This target poses a mixed chemical problem. One part of the site is the exposed edge of a β-strand, Q10 to E14, whose backbone is free to pair with a strand from a partner. Around it lie large aromatic side chains (W11, W38, F73, W75) that reward close nonpolar packing, and between these sit charged groups: E14, D40, E41 and D71 on the acidic side, R44, R51 and R101 on the basic side. A binder has to pair, pack and balance charge all at once.

The target is a GNAT superfamily N-acetyltransferase from an unclassified Luteimonas, a member of a family that transfers acetyl groups from acetyl-CoA. The binder is a 69-residue miniprotein with a short strand followed by two helices. Structures and binding changes alike are computed by a prediction model, not measured in a laboratory.

Target sequence: MPALEIVPLQWVIEDAGVLIGGLSAELYLGWLSIHVLWVDEAVRHRGFGTRLLRHAEDAARAQGAHAAFLDTFDWQALAFYRRHGYACFGTLDDFPPGHTRHFLRKSLVAVDAPP

Starting binder sequence: SSSLRPAKSREAMIAMIYAVVDNIKGATSKFEIISILDMIRRLIRSVDLTDKELEEILDKVSEELKKKF

Structure prediction before any mutation:
């Protein structure tokens, strides 16, 4: 049996030596599981989340991942992930009561040749 | 200019935890606090922290939360 391996993937973004964002994820069984994508409040909406996310996807793809998944609360960045090609495949209602936790996934590889 | 770097050391991951904890200062709603605490929980699980390191992180979280309530 080949060894099964969980490969941690983490990055930070620094500006003048100050941490302003980070991503914590792991690669397992051909999937990138994104656990944390954080950008400091003061610098949000300046493209740092996109840089982190795209870098993680590219790195995972280069290491053989064909897909990525994550979860997010309805008050978090659902629109951000949708703009980056993530689609909902499940929800947990009332988590917390009155709110929905979304589970999103994205293919990292082309299934068919692009047009 | 900003730089994107792998966080390959325990020290880099611990620094990220403290940076996320510091974001409690700017939180304006309980939902933001829940999100920050959930991130801290996930980051703590990704690092093999000593008991002392964990205690120090949790003390800092408590300190920041006291300022909000």
């Amino acid at each position: 049996m080949p060894a099964l391996e969980i490969v941690p993937l983490q990055w930070v973004i620094e500006d003048a030596g100050v941490l302003i964002g980070g991503l914590s994820a792991e690669l397992y069984l051909g999937w990138l599981s994104i656990h944390v994508l954080w950008v400091d409040e003061a610098v949000r909406h300046r493209g740092f989340g996109t840089r982190l996310l795209r870098h993680a996807e590219d790195a995972a793809r280069a290491q053989g991942a064909h897909a990525a998944f994550l979860d997010t609360f309805d008050w978090q960045a659902l629109a951000f992930y949708r703009r980056h090609g993530y689609a909902c495949f499940g929800t947990l209602d009332d988590f917390p009561p009155g709110h929905t936790r979304h589970f999103l996934r994205k293919s990292l590889v082309a299934v068919d040749a692009p047009p | 200019s900003s730089s994107l770097r792998p966080a390959k050391s325990r020290e880099a991951m611990i620094a990220m935890i403290y940076a996320v904890v510091d974001n409690i200062k700017g939180a304006t709603s309980k939902f933001e606090i829940i999100s920050i605490l959930d991130m801290i929980r996930r980051l703590i699980r990704s690092v093999d922290l000593t008991d002392k390191e964990l205690e120090e992180i949790l003390d800092k979280v408590s300190e920041e939360l006291k300022k909000k309530f």

In the starting binder, residues 3 to 7 run along the target's strand edge, helix 1 lies over W38 and its surroundings, and helix 2 reaches W75, H35 and D71. This is the first working design. Each mutant below is built on the working design of the moment, so try to guess its outcome before reading on.

## Mutant 1: S1N, M13Y, N23F, R42Q

Four replacements are made together. In the working design, S1 at the loop end makes only marginal contact with the target's E14, D15 and A16. On helix 1, M13 packs against Q10, and N23 hydrogen-bonds to W38 and D40. On helix 2, R42 forms a salt bridge with D71, hydrogen-bonds to the backbone of H35 and packs on H35 and V36.

Where S1N, M13Y, N23F and R42Q are made, this binder's predicted affinity slips badly, and the working design stays as it was. The model no longer places the binder reliably, so no new contacts can be read. Loss of the positive charge facing D71 may contribute, but the four replacements can't be separated.

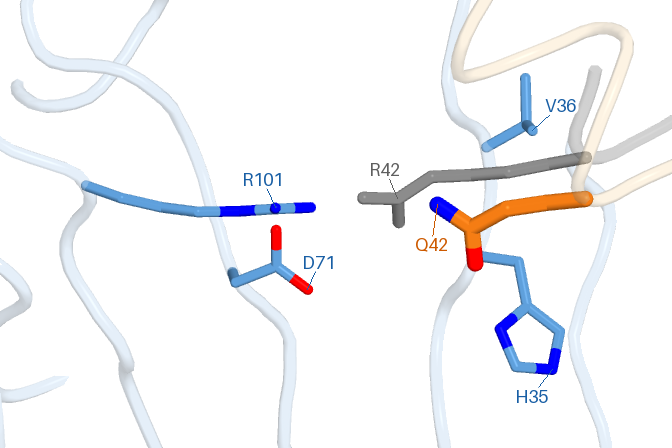
Close-up of R42Q with the target's H35, V36, D71 and R101; the old side chain is gray, the new one orange and the target's residues blue. Only one of the repeated predictions is pictured each time, with dashes for its possible hydrogen bonds; the text follows the consensus of the predictions, so the two can differ.

## Mutant 2: A7V

Residue 7 sits in the loop just after the binder's strand. A7 pairs backbone to backbone with the target's Q10, and its small side chain packs on Q10 and W11.

Checked in silico, A7V looks like a binder upgrade, and it is carried into the working design. V7 keeps the backbone pairing and the old packing and adds contact with V12. Nearby, R5 now packs on E14 and M16 on V12. The likely reason is size: valine covers more nonpolar surface than alanine.

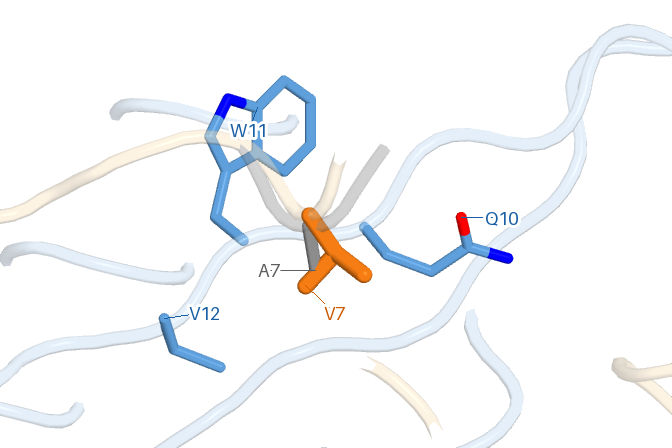
Close-up of A7V with the target's Q10, W11 and V12.

## Mutant 3: S3R, M16F, F31L, S46K

S3, in the strand, pairs with E14 through its backbone. M16, on helix 1, packs on V12 and G22. F31, at the start of helix 2, makes a backbone hydrogen bond to W75 and packs on W75 and H99. S46, far along helix 2, lies near Q10 and S24 with little real contact.

Predicted binding with S3R, M16F, F31L and S46K improves, and all four enter the working design. F16 now also packs on L23 and W38. K46 hydrogen-bonds to S24, H35 and the backbone of A25, and packs on H35. R3 and L31 keep the contacts of the residues they replace, while D38 gains contact with F73. The broader aromatic packing of F16 and the new polar contacts of K46 are plausible contributors, but none of the four has been isolated.

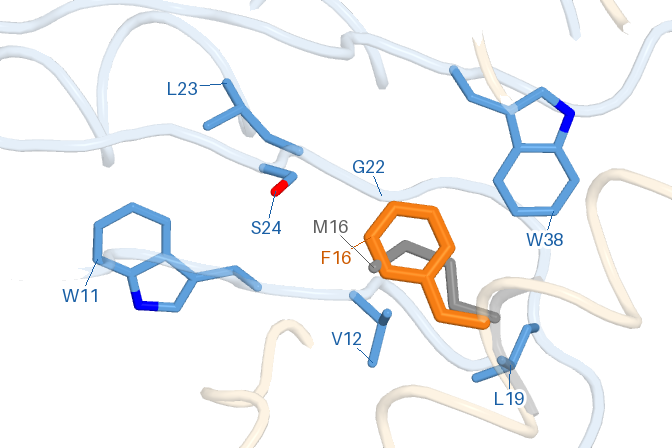
Close-up of M16F with the target's W11, V12, L19, G22, L23, S24 and W38.

## Mutant 4: N23S

N23, on helix 1, hydrogen-bonds to the target's W38 and D40 and packs on both.

As far as binding the target goes, N23S is predicted to be neutral, and the working design is unchanged. S23 still packs on W38 but loses both hydrogen bonds and the contact with D40, and F16 no longer packs on W38. The inference is that these polar contacts add little net strength here, perhaps because water can replace them.

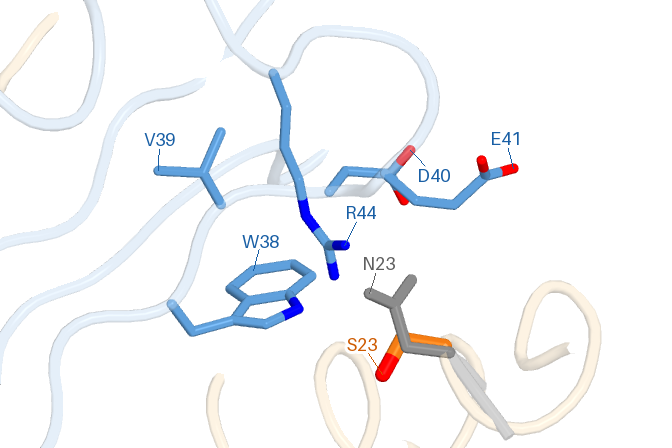
Close-up of N23S with the target's W38, V39, D40, E41 and R44.

## Mutant 5: R5D, I34V, R42K, L43F

R5, in the strand, pairs with V12 through its backbone, and its side chain forms a salt bridge with E14. On helix 2, I34 packs on F73 and W75, R42 engages D71 and H35 as before, and L43 packs on V36.

Where R5D, I34V, R42K and L43F are made, this binder's predicted affinity slips, and the working design stays. D5 keeps the backbone pairing but places a negative charge near E14. K42 retains the salt bridge with D71 and loses its packing on V36. V34 and F43 keep their partners, while K46 loses its hydrogen bond to H35. Repulsion between D5 and E14 is a reasonable suspect, though the group was tested only as a whole.

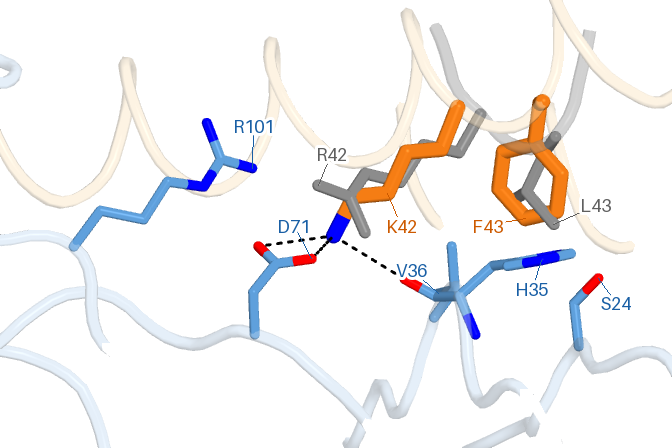
Close-up of R42K and L43F with the target's S24, H35, V36, D71 and R101.

## Mutant 6: R3S, L4M, A19Y, D38F

R3 touches E14 through its backbone. L4, beside it in the strand, packs on W11, I13, L52 and H55. A19, on helix 1, packs on L19 and W38, and D38, on helix 2, packs on F73.

Checked in silico, R3S, L4M, A19Y and D38F together look like a binder downgrade, and they are set aside. Oddly, contacts are gained: M4 adds R51, F38 adds F95, and Y19 reaches I20, G21 and D40 with new hydrogen bonds. But F16 and V20 stop packing on W38, and N23 loses its hydrogen bond to D40. Perhaps the bulk of Y19 disturbs its helix neighbors; the combination leaves this unproven.

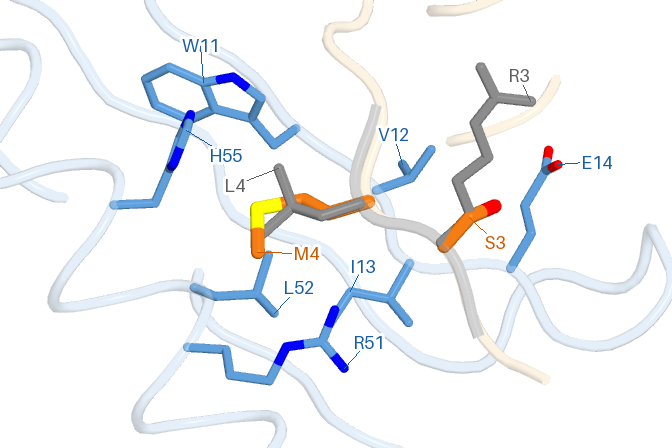
Close-up of L4M and R3S with the target's W11, V12, I13, E14, R51, L52 and H55.

## Mutant 7: R5L

This mutant tests position 5 alone. R5 pairs with V12 by backbone and forms a salt bridge with E14.

Predicted binding with R5L holds, and the working design is kept. L5 retains the backbone pairing and packs on E14 without the salt bridge; nearby, L4 trades contact with L52 for contact with R51. The backbone pairing probably matters more here than the exposed charge pair.

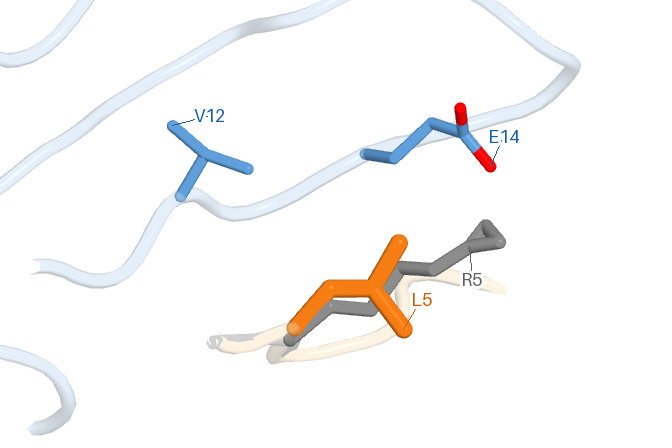
Close-up of R5L with the target's V12 and E14.

## Mutant 8: T28K

T28 lies in the loop between the helices and makes no steady contact with the target.

As far as binding the target goes, T28K is predicted to be neutral, and it is not carried forward. K28 forms a salt bridge with E41, and the binder's E32 no longer sits close to that same acid. Charge pairs at a surface often repay little, since both partners must give up water to form them.

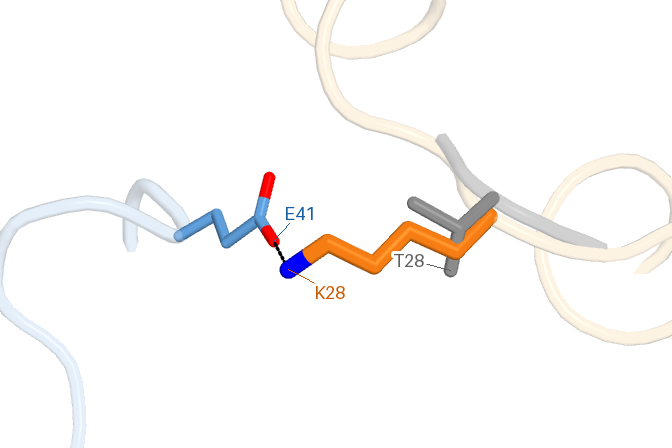
Close-up of T28K with the target's E41.

## Mutant 9: L4Y

L4 sits in the strand with its side chain against W11, I13, L52 and H55.

Where L4Y is made, this binder's predicted affinity slips, and the working design stands. Y4 packs on I13, R51 and L52 but leaves W11 and H55, and S2 loses its hydrogen bond to R51. As a single replacement, this one can be read directly: the larger, more polar tyrosine seems to suit this nonpolar patch less well than leucine.

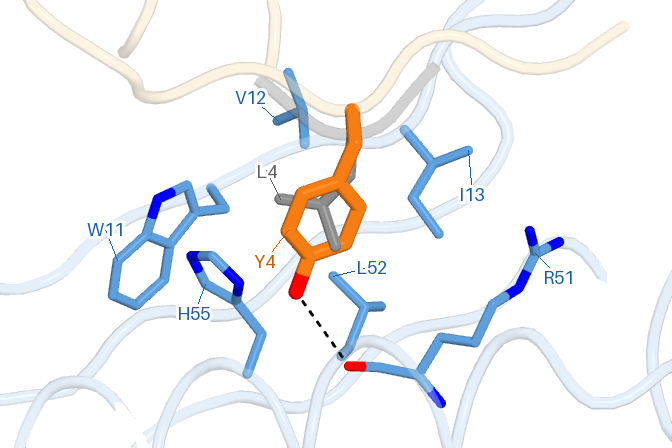
Close-up of L4Y with the target's W11, V12, I13, R51, L52 and H55.

## Mutant 10: R3K

R3 meets the target only through its backbone pairing with E14.

Checked in silico, R3K looks like a wash, and the working design is unchanged. K3 makes the same backbone pairing and no new contact. The replacement also keeps the positive charge, so little has changed for the target to notice.

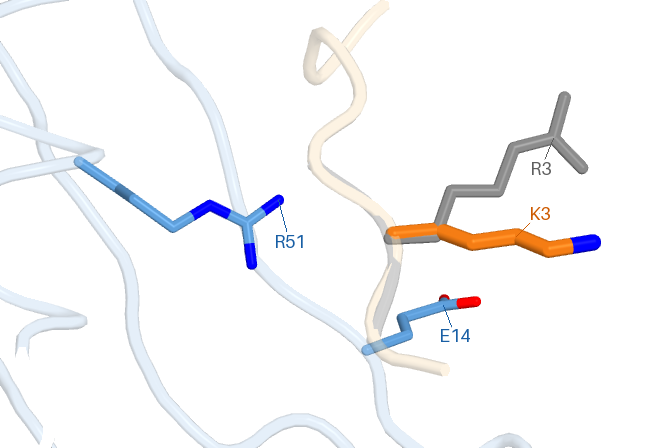
Close-up of R3K with the target's E14 and R51.

## Mutant 11: R5E, F16V, L31Y, L43W

R5 holds its salt bridge with E14, F16 packs on V12, G22, L23 and W38, L31 packs on W75 and H99, and L43 packs on V36.

Predicted binding with R5E, F16V, L31Y and L43W worsens greatly, and the working design stays. E5 keeps only the backbone pairing, and V16 keeps only W38. Y31 adds P96 and a hydrogen bond to H99, and W43 spreads over G22, L23, S24 and V36. Elsewhere, E32 loses its salt bridge with R44, and K46 its hydrogen bond to S24. Valine is probably too small to cover what F16 covers, though the blame can't be divided.

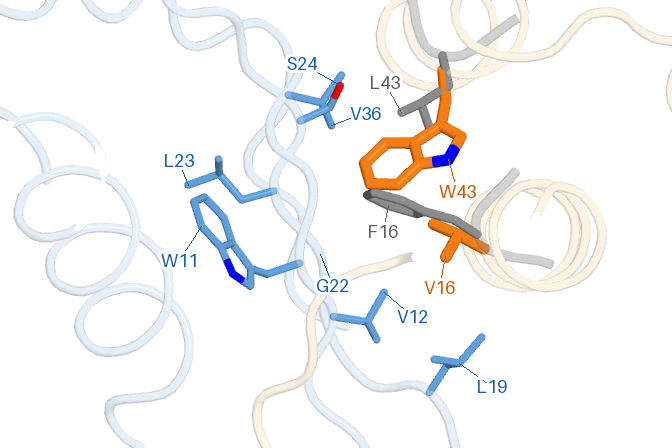
Close-up of F16V and L43W with the target's W11, V12, L19, G22, L23, S24 and V36.

## Mutant 12: S2M, V7H, F16Y, N23K

S2, in the opening loop, hydrogen-bonds to R51. V7 packs on Q10, W11 and V12, F16 fills its nonpolar site, and N23 contacts W38 and D40.

As far as binding the target goes, S2M, V7H, F16Y and N23K together are predicted to be strongly detrimental, and none is kept. M2 packs on D15, I20 and F48 instead of bonding to R51. H7 loses W11. Y16 gains hydrogen bonds to W38 and to the backbone of G22 and L23 but gives up V12 and L23 as packing partners. K23 keeps only W38. Added polarity at positions 7 and 16, where nonpolar side chains had packed, may be part of the cost.

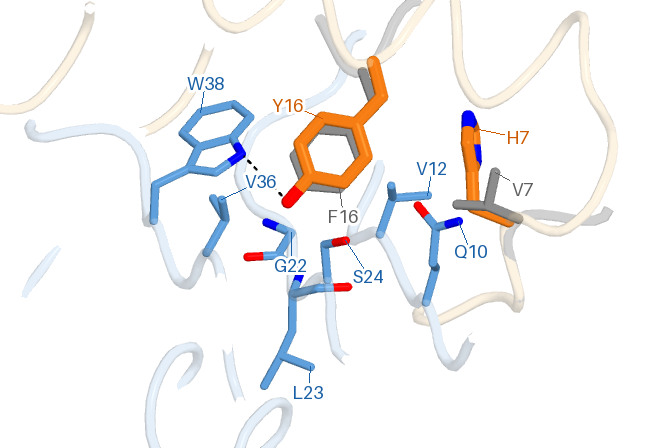
Close-up of F16Y and V7H with the target's Q10, V12, G22, L23, S24, V36 and W38.

## Mutant 13: F16L, G26N, L31V, K46L

F16 and L31 pack as before. G26, near the end of helix 1, has only marginal contact with E41, and K46 hydrogen-bonds to S24, H35 and the backbone of A25.

Where F16L, G26N, L31V and K46L are made, this binder's predicted affinity slips, and the working design remains. L16 keeps V12 and W38 but loses G22 and L23. V31 retains its partners, N26 adds little, and L46 has no firm contact left. Leucine's side chain can't hydrogen-bond, which accounts for the polar contacts lost at position 46, but not necessarily for the whole decline.

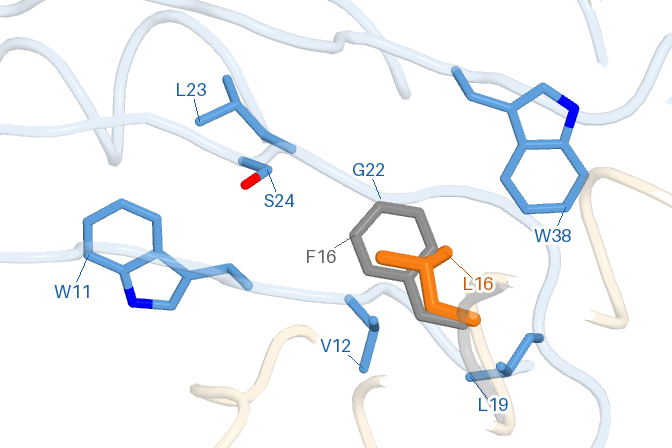
Close-up of F16L with the target's W11, V12, L19, G22, L23, S24 and W38.

## Mutant 14: V20Y

V20, on helix 1, packs on W38.

Checked in silico, V20Y looks like a severe binder downgrade, and the working design stays. Y20 still packs on W38, and S35 gains contact with W75, but N23 loses its hydrogen bond to D40 and E32 its salt bridge with R44. With only one replacement, the effect belongs to position 20. Tyrosine's bulk probably forces neighboring parts of the binder to shift.

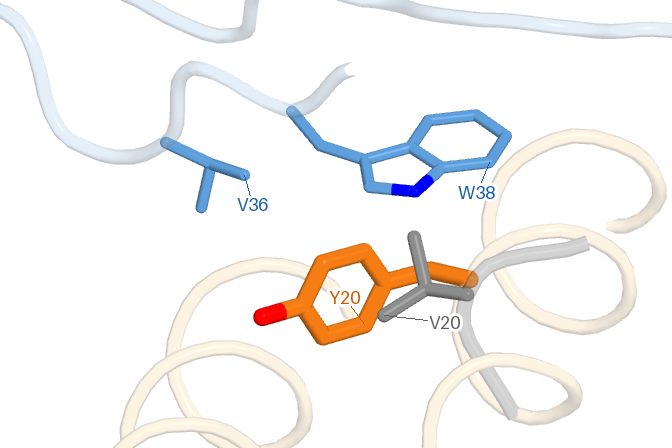
Close-up of V20Y with the target's V36 and W38.

## Mutant 15: R5Q, V7P, A19Q, K46T

R5, V7 and K46 hold the strand-edge and helix 2 contacts already described, and A19 packs on L19 and W38.

Predicted binding with R5Q, V7P, A19Q and K46T worsens greatly, and the working design is retained. Q5 replaces the salt bridge with a hydrogen bond to E14, and Q19 keeps its partners. P7 loses the backbone pairing with Q10 along with W11 and V12, and T46 makes no firm contact. Proline lacks the backbone N–H that other residues have, so it is a likely, though not isolated, contributor.

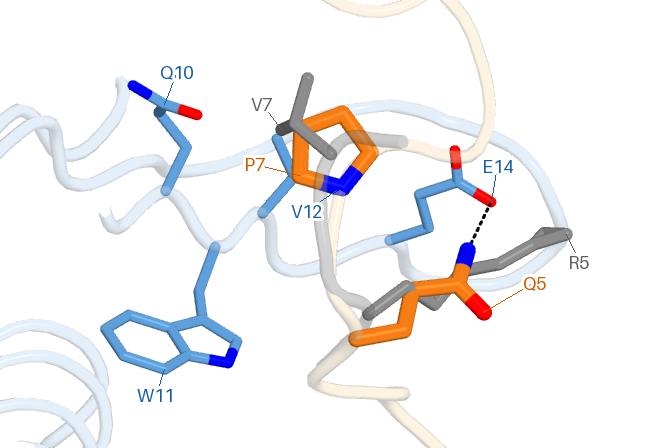
Close-up of R5Q and V7P with the target's Q10, W11, V12 and E14.

## Mutant 16: E32W

E32, on helix 2, forms a salt bridge with R44 but also sits close to the like-charged E41.

As far as binding the target goes, E32W is predicted to be neutral, and the working design is unchanged. W32 packs on R44 and Q76. New packing may simply offset the lost salt bridge.

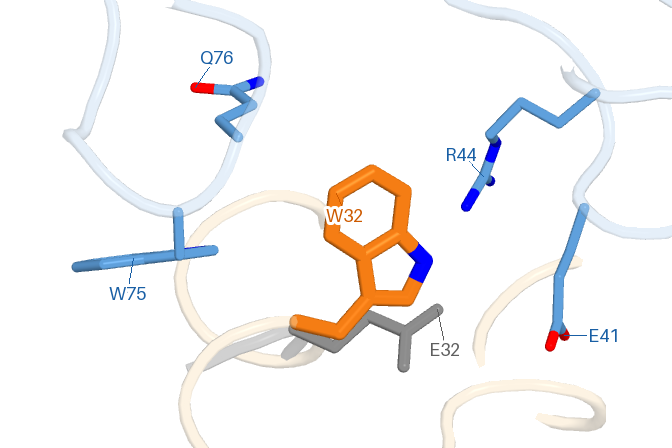
Close-up of E32W with the target's E41, R44, W75 and Q76.

## Mutant 17: R3M

R3 again offers the target only its backbone pairing with E14.

Where R3M is made, this binder's predicted affinity is preserved, and the working design stays. M3 keeps the same pairing. Since an uncharged side chain does as well as a charged one, the side chain at position 3 seems to matter little.

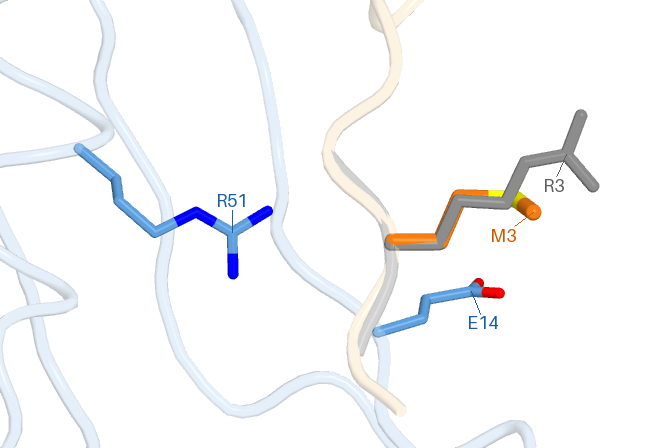
Close-up of R3M with the target's E14 and R51.

## The final design

The best design overall is the one reached with mutant 3. It carries A7V, S3R, M16F, F31L and S46K, and is predicted to bind better than the start.

Final binder sequence: SSRLRPVKSREAMIAFIYAVVDNIKGATSKLEIISILDMIRRLIRKVDLTDKELEEILDKVSEELKKKF

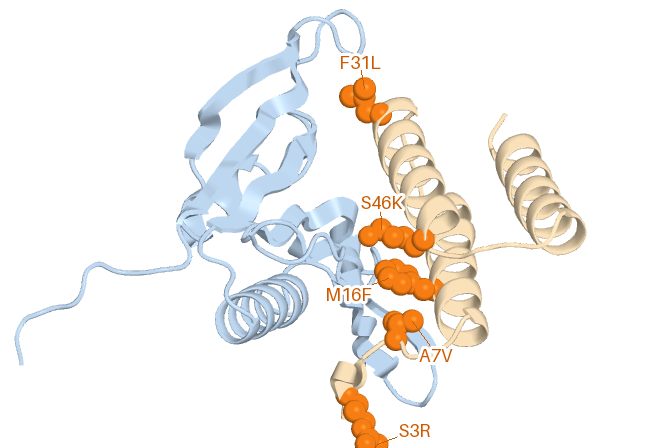
The whole final complex, with the target in pale blue, the binder in pale orange and the side chains that differ from the start as orange spheres.

## What this target wants from a binder

The predictions favor a binder strand that pairs with the target's edge from Q10 to E14. Along it, the side chains at positions 3 and 5 have some freedom: R, K and M are equivalent at 3, and L matches R at 5. Acids at 5, facing E14, appear only in losing combinations. Position 4 favors leucine over tyrosine against W11 and its neighbors, and position 7 favors valine over alanine. Proline and histidine at 7 are best avoided, though neither was tested alone.

Helix 1 needs a close nonpolar fit around W38. Position 20 favors valine and strongly disfavors tyrosine. Phenylalanine at 16 arrived in a winning group, while V, L and Y there all came in losing ones, so a large, purely nonpolar side chain is the best-supported choice. Small alanine at 19 looks prudent. Position 23 tolerates serine.

On helix 2, the predictions lean toward arginine at 42, facing D71, and lysine at 46, near S24, A25 and H35; every alternative tried at either site after it was in place came in a losing group. Leucine at 31 and 43 has similar, equally indirect support. Charge pairs with E41 or R44 at the rim seem optional. Above all, new contacts are not enough: the predictions disfavor added bulk or polarity that disturbs packing already in place.